A surface that mixes exposed hydrophobic side chains with carboxylates poses a double problem: a binder has to cover the greasy groups without stranding the charges away from water or a partner. This was such a site, on a DUF4911 domain-containing protein from a Deltaproteobacteria bacterium, and the starting design was an 89-residue helical minibinder. All structures and effects on binding were computed predictions, not measurements.

Target sequence: MTNPATTASEASPPRLFVLDDDKPHDVFDVLGAIDGNGAIVRVRSPFLFEIGEELSIRIEQDGVSSDAIARVRAHIGPNDSRITELEISERTEPRAIEG

Starting binder: MTIEQLIARALRSGDLEVKKRALAEAIRQIIERISAVVPPLGRRAERQYRGMLEEPERFSEAEVNSAARMAINLYRSLVARGYIPAEPQ

Folding the sequences together gives this model.
């Protein structure tokens, strides 16, 4: 095999958590890489979120973590198989994940 | 009867009102299990399904079918994420 890293995903895919009572909950599958400014992220989730809802989130990727506000921008597809677009803002400075 | 069996039965019901009752029971059990382990997610699931649980008569067949598929997805996803232990049978 010449290059197994030619797949579309990172070897360590990003993780996105919703923060409730300062506790992270793993409720998202991130479908696309977060772009350089992290403006729009597409996810799947077993939970429905209302358009316009703002979520406190944590983003973990490549050994670093940052917190942000995600606003639910749009839904694509039917409710039972939808993709949710999150608009990211107020992203904190990345910090090393301890441990 | 496992939660997956309850949802599967709901999807097979030929009578819409029977389907609604079976689905509501399966959803209630899912919410109960979530709430026992991760209360904030249990509250979110309860909000998500409150209409079906409290006023099922207001839902069309298409809405019931969509709710059933969402409930299966919710249950399976939370099992895969480790929030709900897999049913042994």
């Amino acid at each position: 095999m010449t290059n197994p890293a030619t797949t579309a995903s990172e070897a360590s895919p990003p993780r996105l958590f919703v923060l409730d009572d300062d506790k992270p909950h793993d409720v998202f599958d991130v479908l696309g890489a977060i772009d350089g400014n992290g403006a729009i992220v597409r996810v799947r989730s077993p939970f429905l979120f209302e358009i316009g809802e703002e979520l406190s989130i944590r983003i973990e990727q490549d050994g670093v973590s940052s917190d942000a506000i995600a606003r639910v921008r749009a839904h694509i597809g039917p409710n039972d198989s939808r993709i949710t677009e999150l608009e990211i803002s107020e992203r904190t400075e990345p910090r090393a994940i301890e441990g | 009867m496992t939660i997956e069996q309850l949802i599967a039965r709901a999807l097979r019901s030929g009578d819409l009102e029977v389907k609604k009752r079976a689905l509501a029971e399966a959803i209630r059990q899912i919410i109960e299990r979530i709430s026992a382990v991760v209360p904030p997610l249990g509250r979110r699931a309860e909000r998500q399904y409150r209409g079906m649980l409290e006023e099922p008569e207001r839902f069309s067949e298409a809405e019931v079918n969509s709710a059933a598929r969402m409930a299966i997805n919710l249950y399976r996803s939370l099992v895969a994420r480790g929030y709900i232990p897999a049913e042994p049978q």

The site included a hydrophobic target loop, P46, F47, L48 and F49, along with H25, V27 and the acids D20, D26, D29, E53 and D80. The binder faced it mainly with helices 3 and 4. Each replacement was made in the working design, the best binder up to that point, and was kept only if it improved the prediction.

## Round 1: L41->Y

Binder L41, in helix 3, lay against target H25, V27 and F47. Predicted engagement of the target waned with L41->Y. The variant could not be placed reliably, so its contacts were unknown, but a phenol ring may have been too bulky for the space.

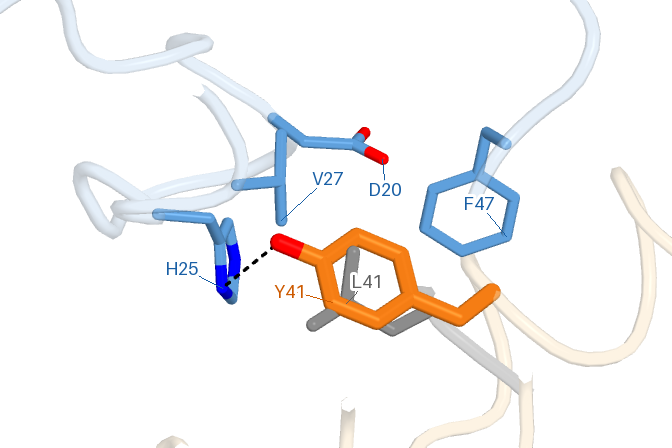
Binder L41->Y beside target D20, H25, V27 and F47, with the old side chain gray, the new one orange and the target residues blue. These views use one predicted model apiece and draw its polar contacts as dashes; only those that persist from model to model count as bonds in the text.

## Round 2: L41->V

Valine shortened the side chain that met target H25, V27 and F47. Under L41->V, the modelled interface became far weaker, and no dependable binding geometry emerged. Valine probably lacked the reach of leucine, and it is also less comfortable in a helix.

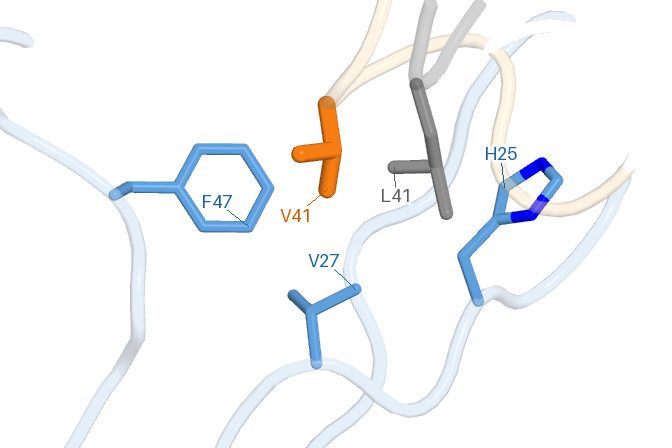
Binder L41->V with target H25, V27 and F47.

## Round 3: L41->I

Isoleucine offered target H25, V27 and F47 the volume of leucine with the branch moved toward the backbone. Honestly, the L41->I mutant looked like a long step backward in the prediction. Its placement was uncertain too. Since these residues are isomers, the result suggested that shape mattered here beyond hydrophobicity.

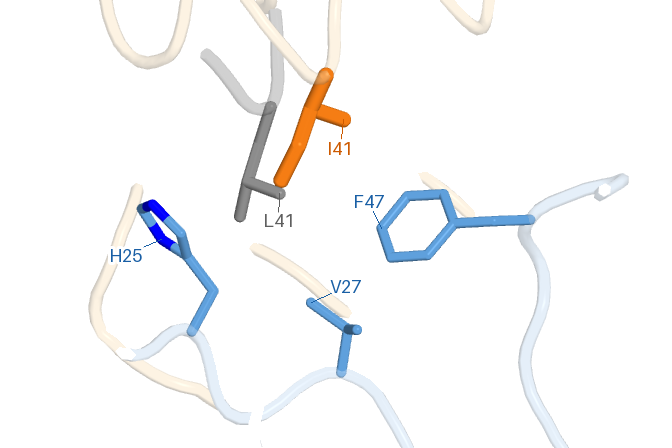
Binder L41->I with target H25, V27 and F47.

## Round 4: R81->P

Binder R81, in helix 4, formed salt bridges with target D26 and D29, hydrogen-bonded to the backbone of D26 and F28, and leaned on D26 and V27. What R81->P did, basically, was leave predicted binding about as it was, so arginine stayed. Proline made no lasting contact, and the salt bridge from binder R43 to target D21 also disappeared. The contacts did not explain why these losses cost so little.

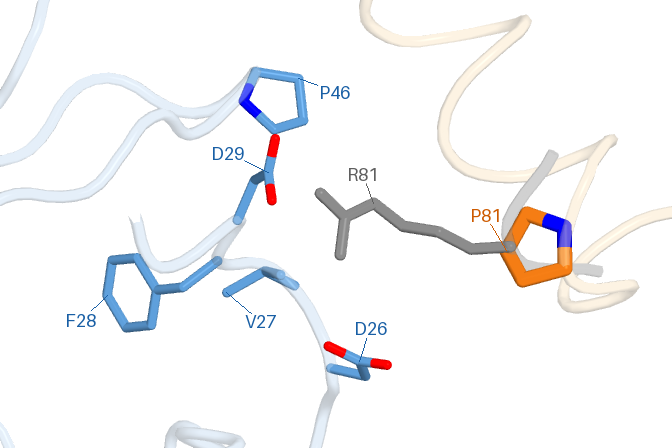
Binder R81->P with target D26, V27, F28, D29 and P46.

## Round 5: A45->E

Binder A45, in helix 3, only grazed target F47. With A45->E introduced, the computed verdict for binding was impairment. There was no trustworthy complex to inspect, though a larger, charged group would plausibly be costly to bury beside a phenyl ring.

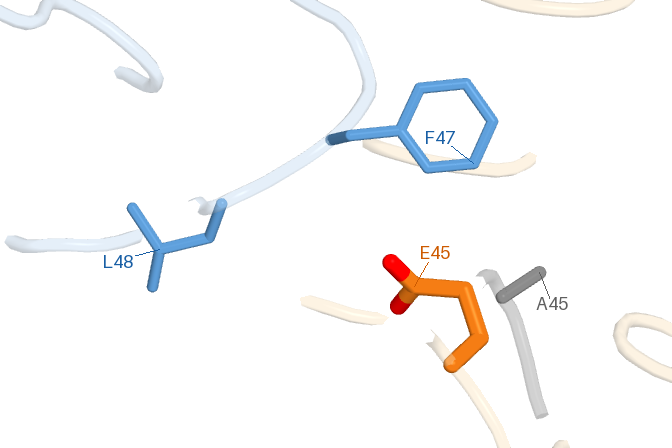
Binder A45->E near target F47 and L48.

## Round 6: V38->I

Binder V38 sat in a loop, just brushing target H25. Predicted engagement by the V38->I variant intensified greatly, and it became the working design. Isoleucine rested properly against H25, while the salt bridge between binder R43 and target D21 was lost. The extra carbon probably closed a gap beside the imidazole ring.

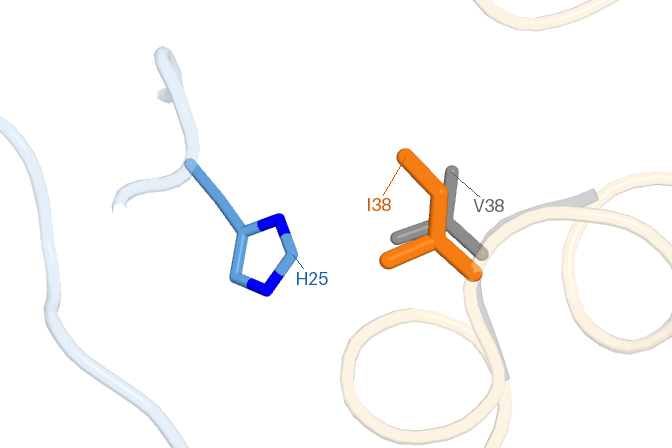
Binder V38->I next to target H25.

## Round 7: L74->P

Binder L74, in helix 4, covered target P46 and F47. Under L74->P, the interface was predicted to become far weaker, and the binder found no convincing position. The loss of a well-fitted leucine was a likely cause, perhaps compounded by proline, which has no amide hydrogen to donate within a helix.

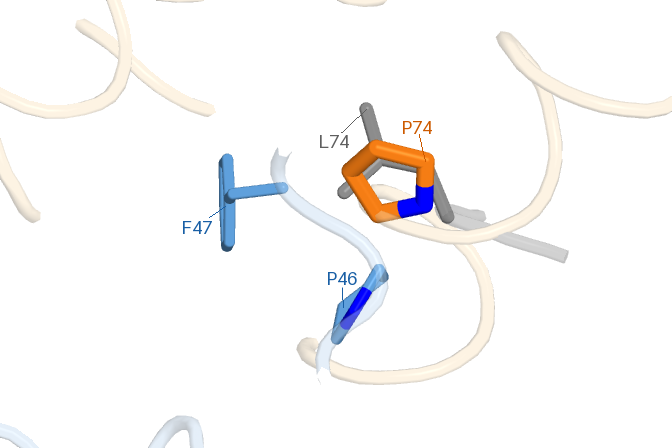
Binder L74->P with target P46 and F47.

## Round 8: M70->S

In the working design, M70 of helix 4 lay along target N79 and D80. The M70->S mutant looked like a step backward for modelled binding. Serine held no consistent contact, and binder R69 stopped packing against D80. The small side chain was apparently too short to reach this target loop.

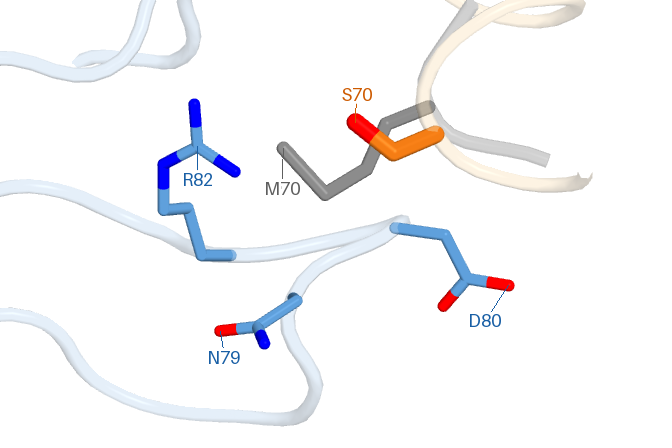
Binder M70->S with target N79, D80 and R82.

## Round 9: L41->P

Binder L41 still touched target H25, V27 and F47 when proline took its place. What L41->P did was sharply reduce predicted binding. No reliable arrangement of the complex remained. Proline presumably gave up the fit of leucine and may also have distorted helix 3.

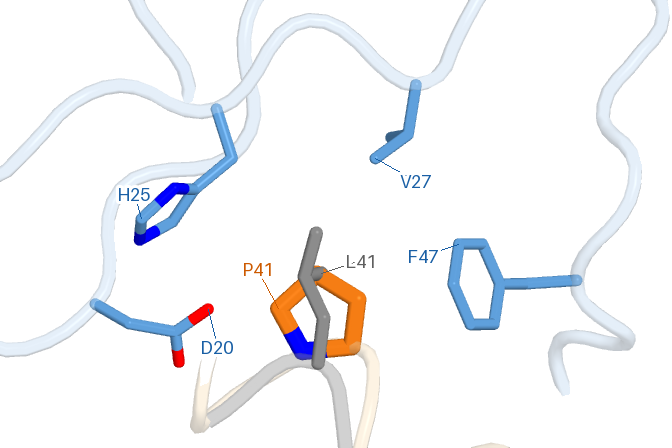
Binder L41->P, laid onto the earlier design's pose, with target D20, H25, V27 and F47.

## Round 10: R44->V

Binder R44, in helix 3, lay across target F47 and F49 and paired with E53. For R44->V, the predicted verdict was essentially no change, and arginine was retained. Valine kept the aromatic contacts without the salt bridge, and binder Q48 came off F47. Meanwhile binder I34 reached F47, and binder R47 packed and paired with target E50, which may have offset the losses.

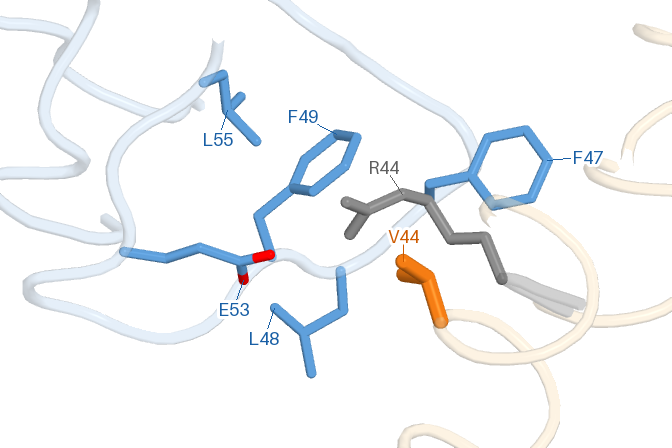
Binder R44->V with target F47, L48, F49, E53 and L55.

## Round 11: R81->M

Binder R81 now paired with target D26 and D29, hydrogen-bonded to the D26 backbone and touched V27. Computed engagement by the R81->M variant waned severely. Methionine settled against target V27 and P46 with none of the polar bonds. Lost charge pairing could not be the whole explanation, because proline had shed it at little cost, albeit before V38->I was in place.

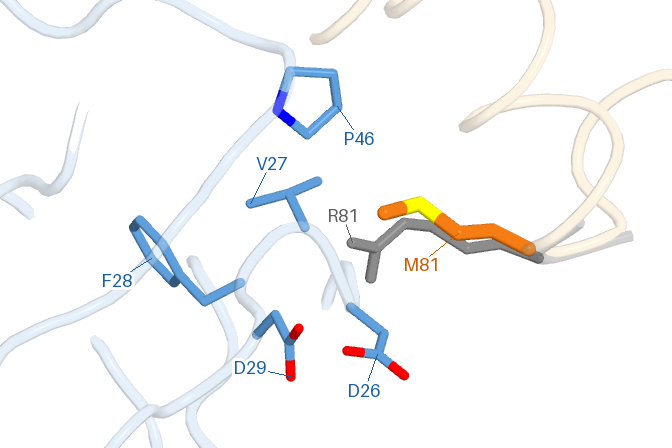
Binder R81->M with target D26, V27, F28, D29 and P46.

## Round 12: R44->E

This replacement reversed the charge of binder R44, the partner of target F47, F49 and E53. Under R44->E, the modelled interface became much weaker. Glutamate kept only the F49 packing and sat close to E53. Binder L41 lost target V27 and Q48 lost its packing on F47, although binder I34 gained F47 and binder R47 paired with E53. Since neutral valine had been tolerated, repulsion was a likelier cause than the missing salt bridge.

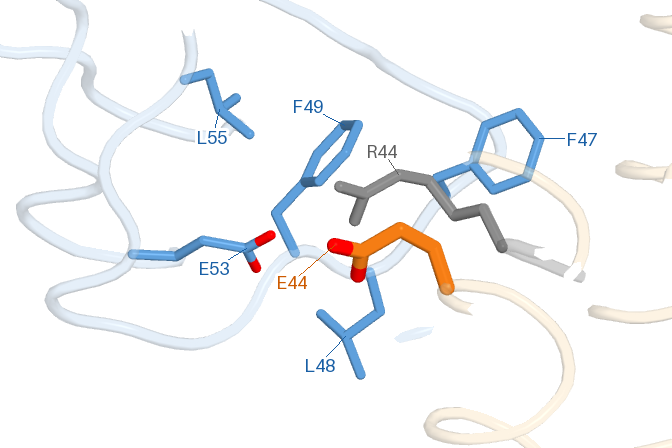
Binder R44->E with target F47, L48, F49, E53 and L55.

## Round 13: L41->S

Serine put a small polar group where binder L41 had met target H25, V27 and F47. Honestly, the L41->S mutant looked like a major setback in the prediction. Serine touched only F47, and packing was also lost between binder Q48 and target F47 and between binder R69 and target D80. Leucine seemed to help seat the wider interface, consistent with every other replacement tried there.

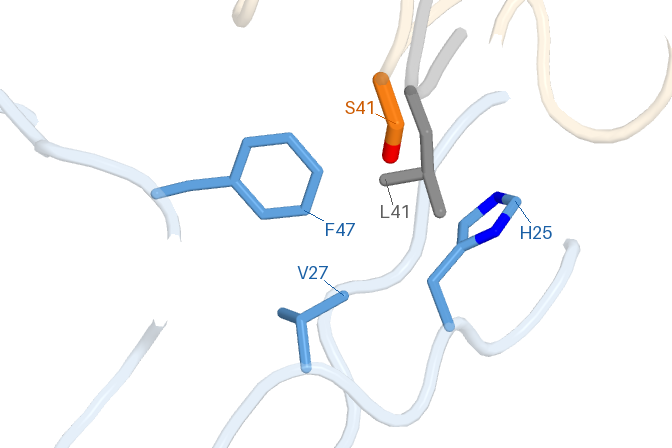
Binder L41->S with target H25, V27 and F47.

## Round 14: M70->R

Arginine brought length and positive charge to the place where binder M70 contacted target N79 and D80. What M70->R did, basically, was cut expected binding steeply. Arginine kept N79 but came close to target R82, while binder Q48 and R69 lost their packing on F47 and D80, respectively. Repulsion from R82 probably outweighed any attraction to D80.

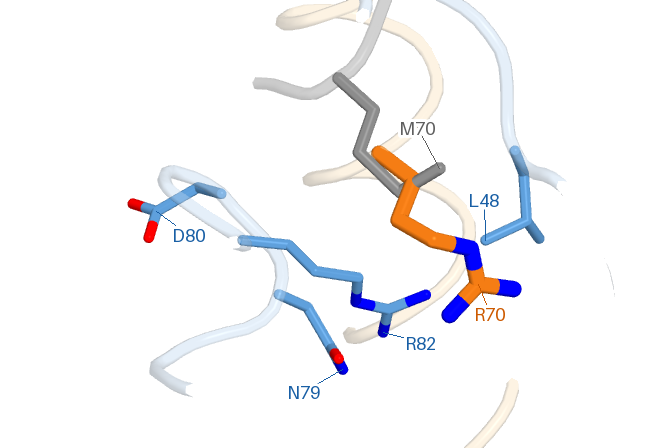
Binder M70->R with target L48, N79, D80 and R82.

## Round 15: R69->Y

Binder R69, in helix 4, rested on target D80 and formed a salt bridge with it. Once R69->Y was introduced, the prediction was for impaired binding. Tyrosine found no stable partner, and binder M70 lost D80 as well. The large, rigid ring may have been unable to approach the loop as arginine did.

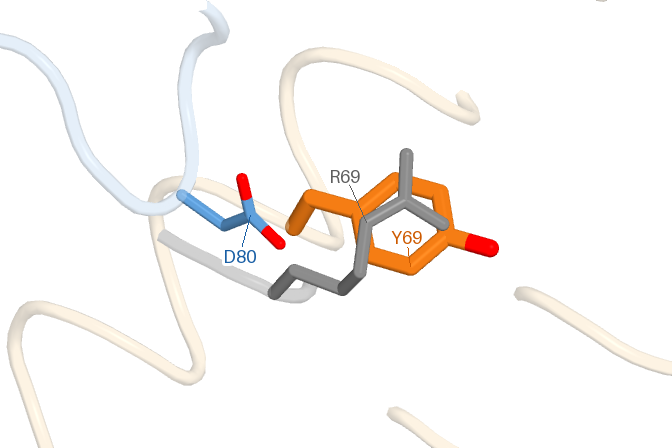
Binder R69->Y near target D80.

## Round 16: L74->W

Tryptophan enlarged the binder side chain that covered target P46 and F47. Predicted engagement by the L74->W variant fell drastically, leaving no credible bound structure. The indole was probably too large for the space. Together with the proline result, this pointed to a need for something close to the shape of leucine.

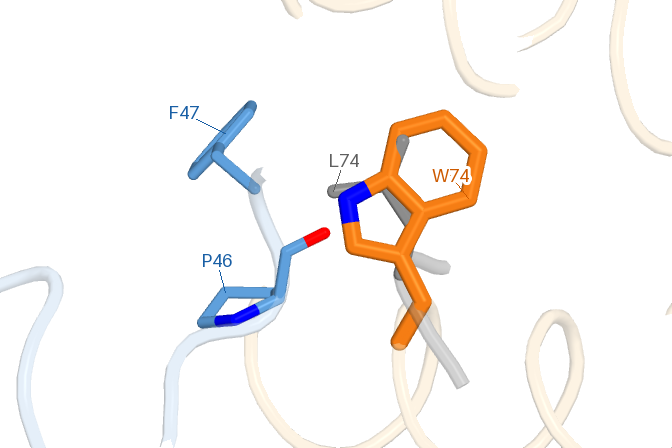
Binder L74->W with target P46 and F47.

## Round 17: M70->H

Histidine substituted a compact ring for the flexible chain of binder M70 along target N79 and D80. Under M70->H, the computed interface became far weaker. Histidine contacted target L48 instead, and binder R69 lost both packing and charge pairing with D80. Every replacement of M70 had loosened R69, suggesting that methionine helped hold its neighbor against this loop.

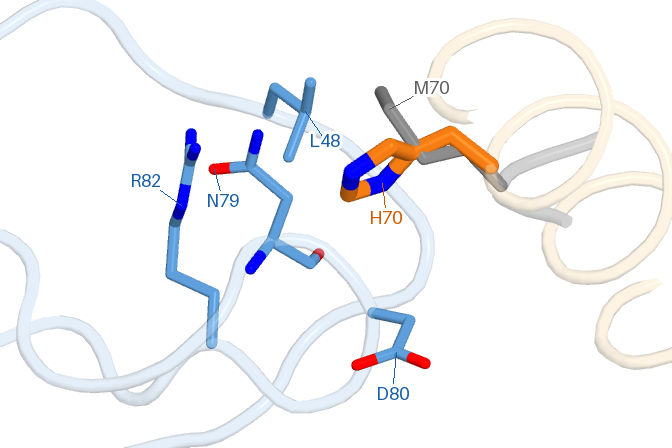
Binder M70->H with target L48, N79, D80 and R82.

## Round 18: S77->F

Binder S77, in helix 4, touched only target P46. The S77->F mutant looked like a large improvement in predicted binding, and the replacement joined V38->I in the working design. The ring kept P46 and extended to target D26 and V27, although binder R81 lost its hydrogen bond to the D26 backbone. Phenylalanine likely buried surface that serine had left open between these target loops.

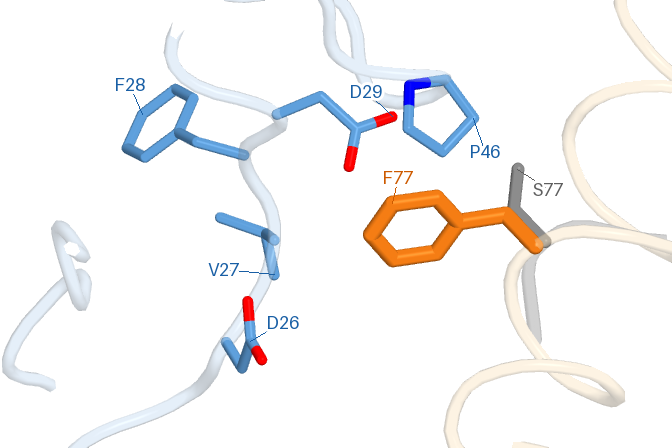
Binder S77->F with target D26, V27, F28, D29 and P46.

## Round 19: R69->H

Binder R69 still packed and paired with target D80. With R69->H, the computed verdict was no appreciable change, so arginine remained. Histidine stayed against D80 without a salt bridge. Set beside tyrosine, which had lost the contact altogether in an earlier working design, this suggested that touching D80 mattered more than pairing with its charge.

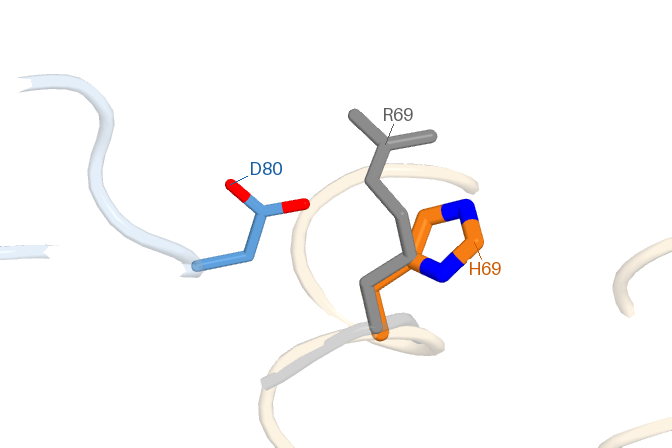
Binder R69->H near target D80.

## The resulting design

The best design carried V38->I + S77->F. It was predicted to bind far better than the start, with a confidently modelled interface.

Final binder: MTIEQLIARALRSGDLEVKKRALAEAIRQIIERISAVIPPLGRRAERQYRGMLEEPERFSEAEVNSAARMAINLYRFLVARGYIPAEPQ

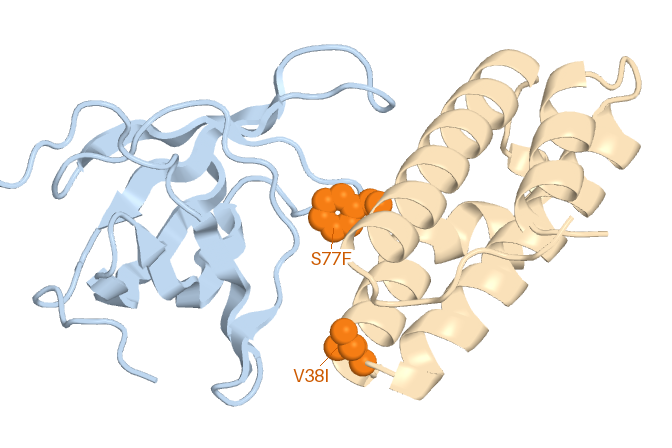
The whole final complex, with the target pale blue, the binder pale orange and the side chains from V38->I + S77->F as orange spheres.

## What this target wanted

The predictions favored closely fitted hydrophobic cover for target V27, P46 and F47. In the final model, binder L41 lay on V27 and F47, L74 on P46 and F47, and L78 on F47. Leucine beat everything tried at positions 41 and 74, including its own isomer at 41. The gains came from enlarging lightly engaged side chains nearby: isoleucine at 38 against target H25, and phenylalanine at 77 across target D26, V27 and P46.

Around that center, the predictions favored flexible, neutral methionine at binder position 70 and a residue at 69 that stayed on target D80, either arginine or histidine. Position 44 accepted arginine or valine, both of which covered target F47 and F49. Arginine at 81, facing target D26 and D29, remained the safer choice, though proline and methionine gave conflicting evidence about its importance. Binder Q48, N73 and Y83 hydrogen-bonded to the target backbone and P40 rested on target D20, but these, like L78, were never varied.

The predictions disfavored acids at binder positions 44 and 45, near target E53 and F47 respectively, and positive charge at 70, near target R82. They also went against serine or histidine at 70, tyrosine at 69, methionine at 81, and proline or large rings in place of L41 and L74. Several salt bridges appeared dispensable, so the modelled preference was for preserving fitted packing, filling the space beside it and keeping like charges apart.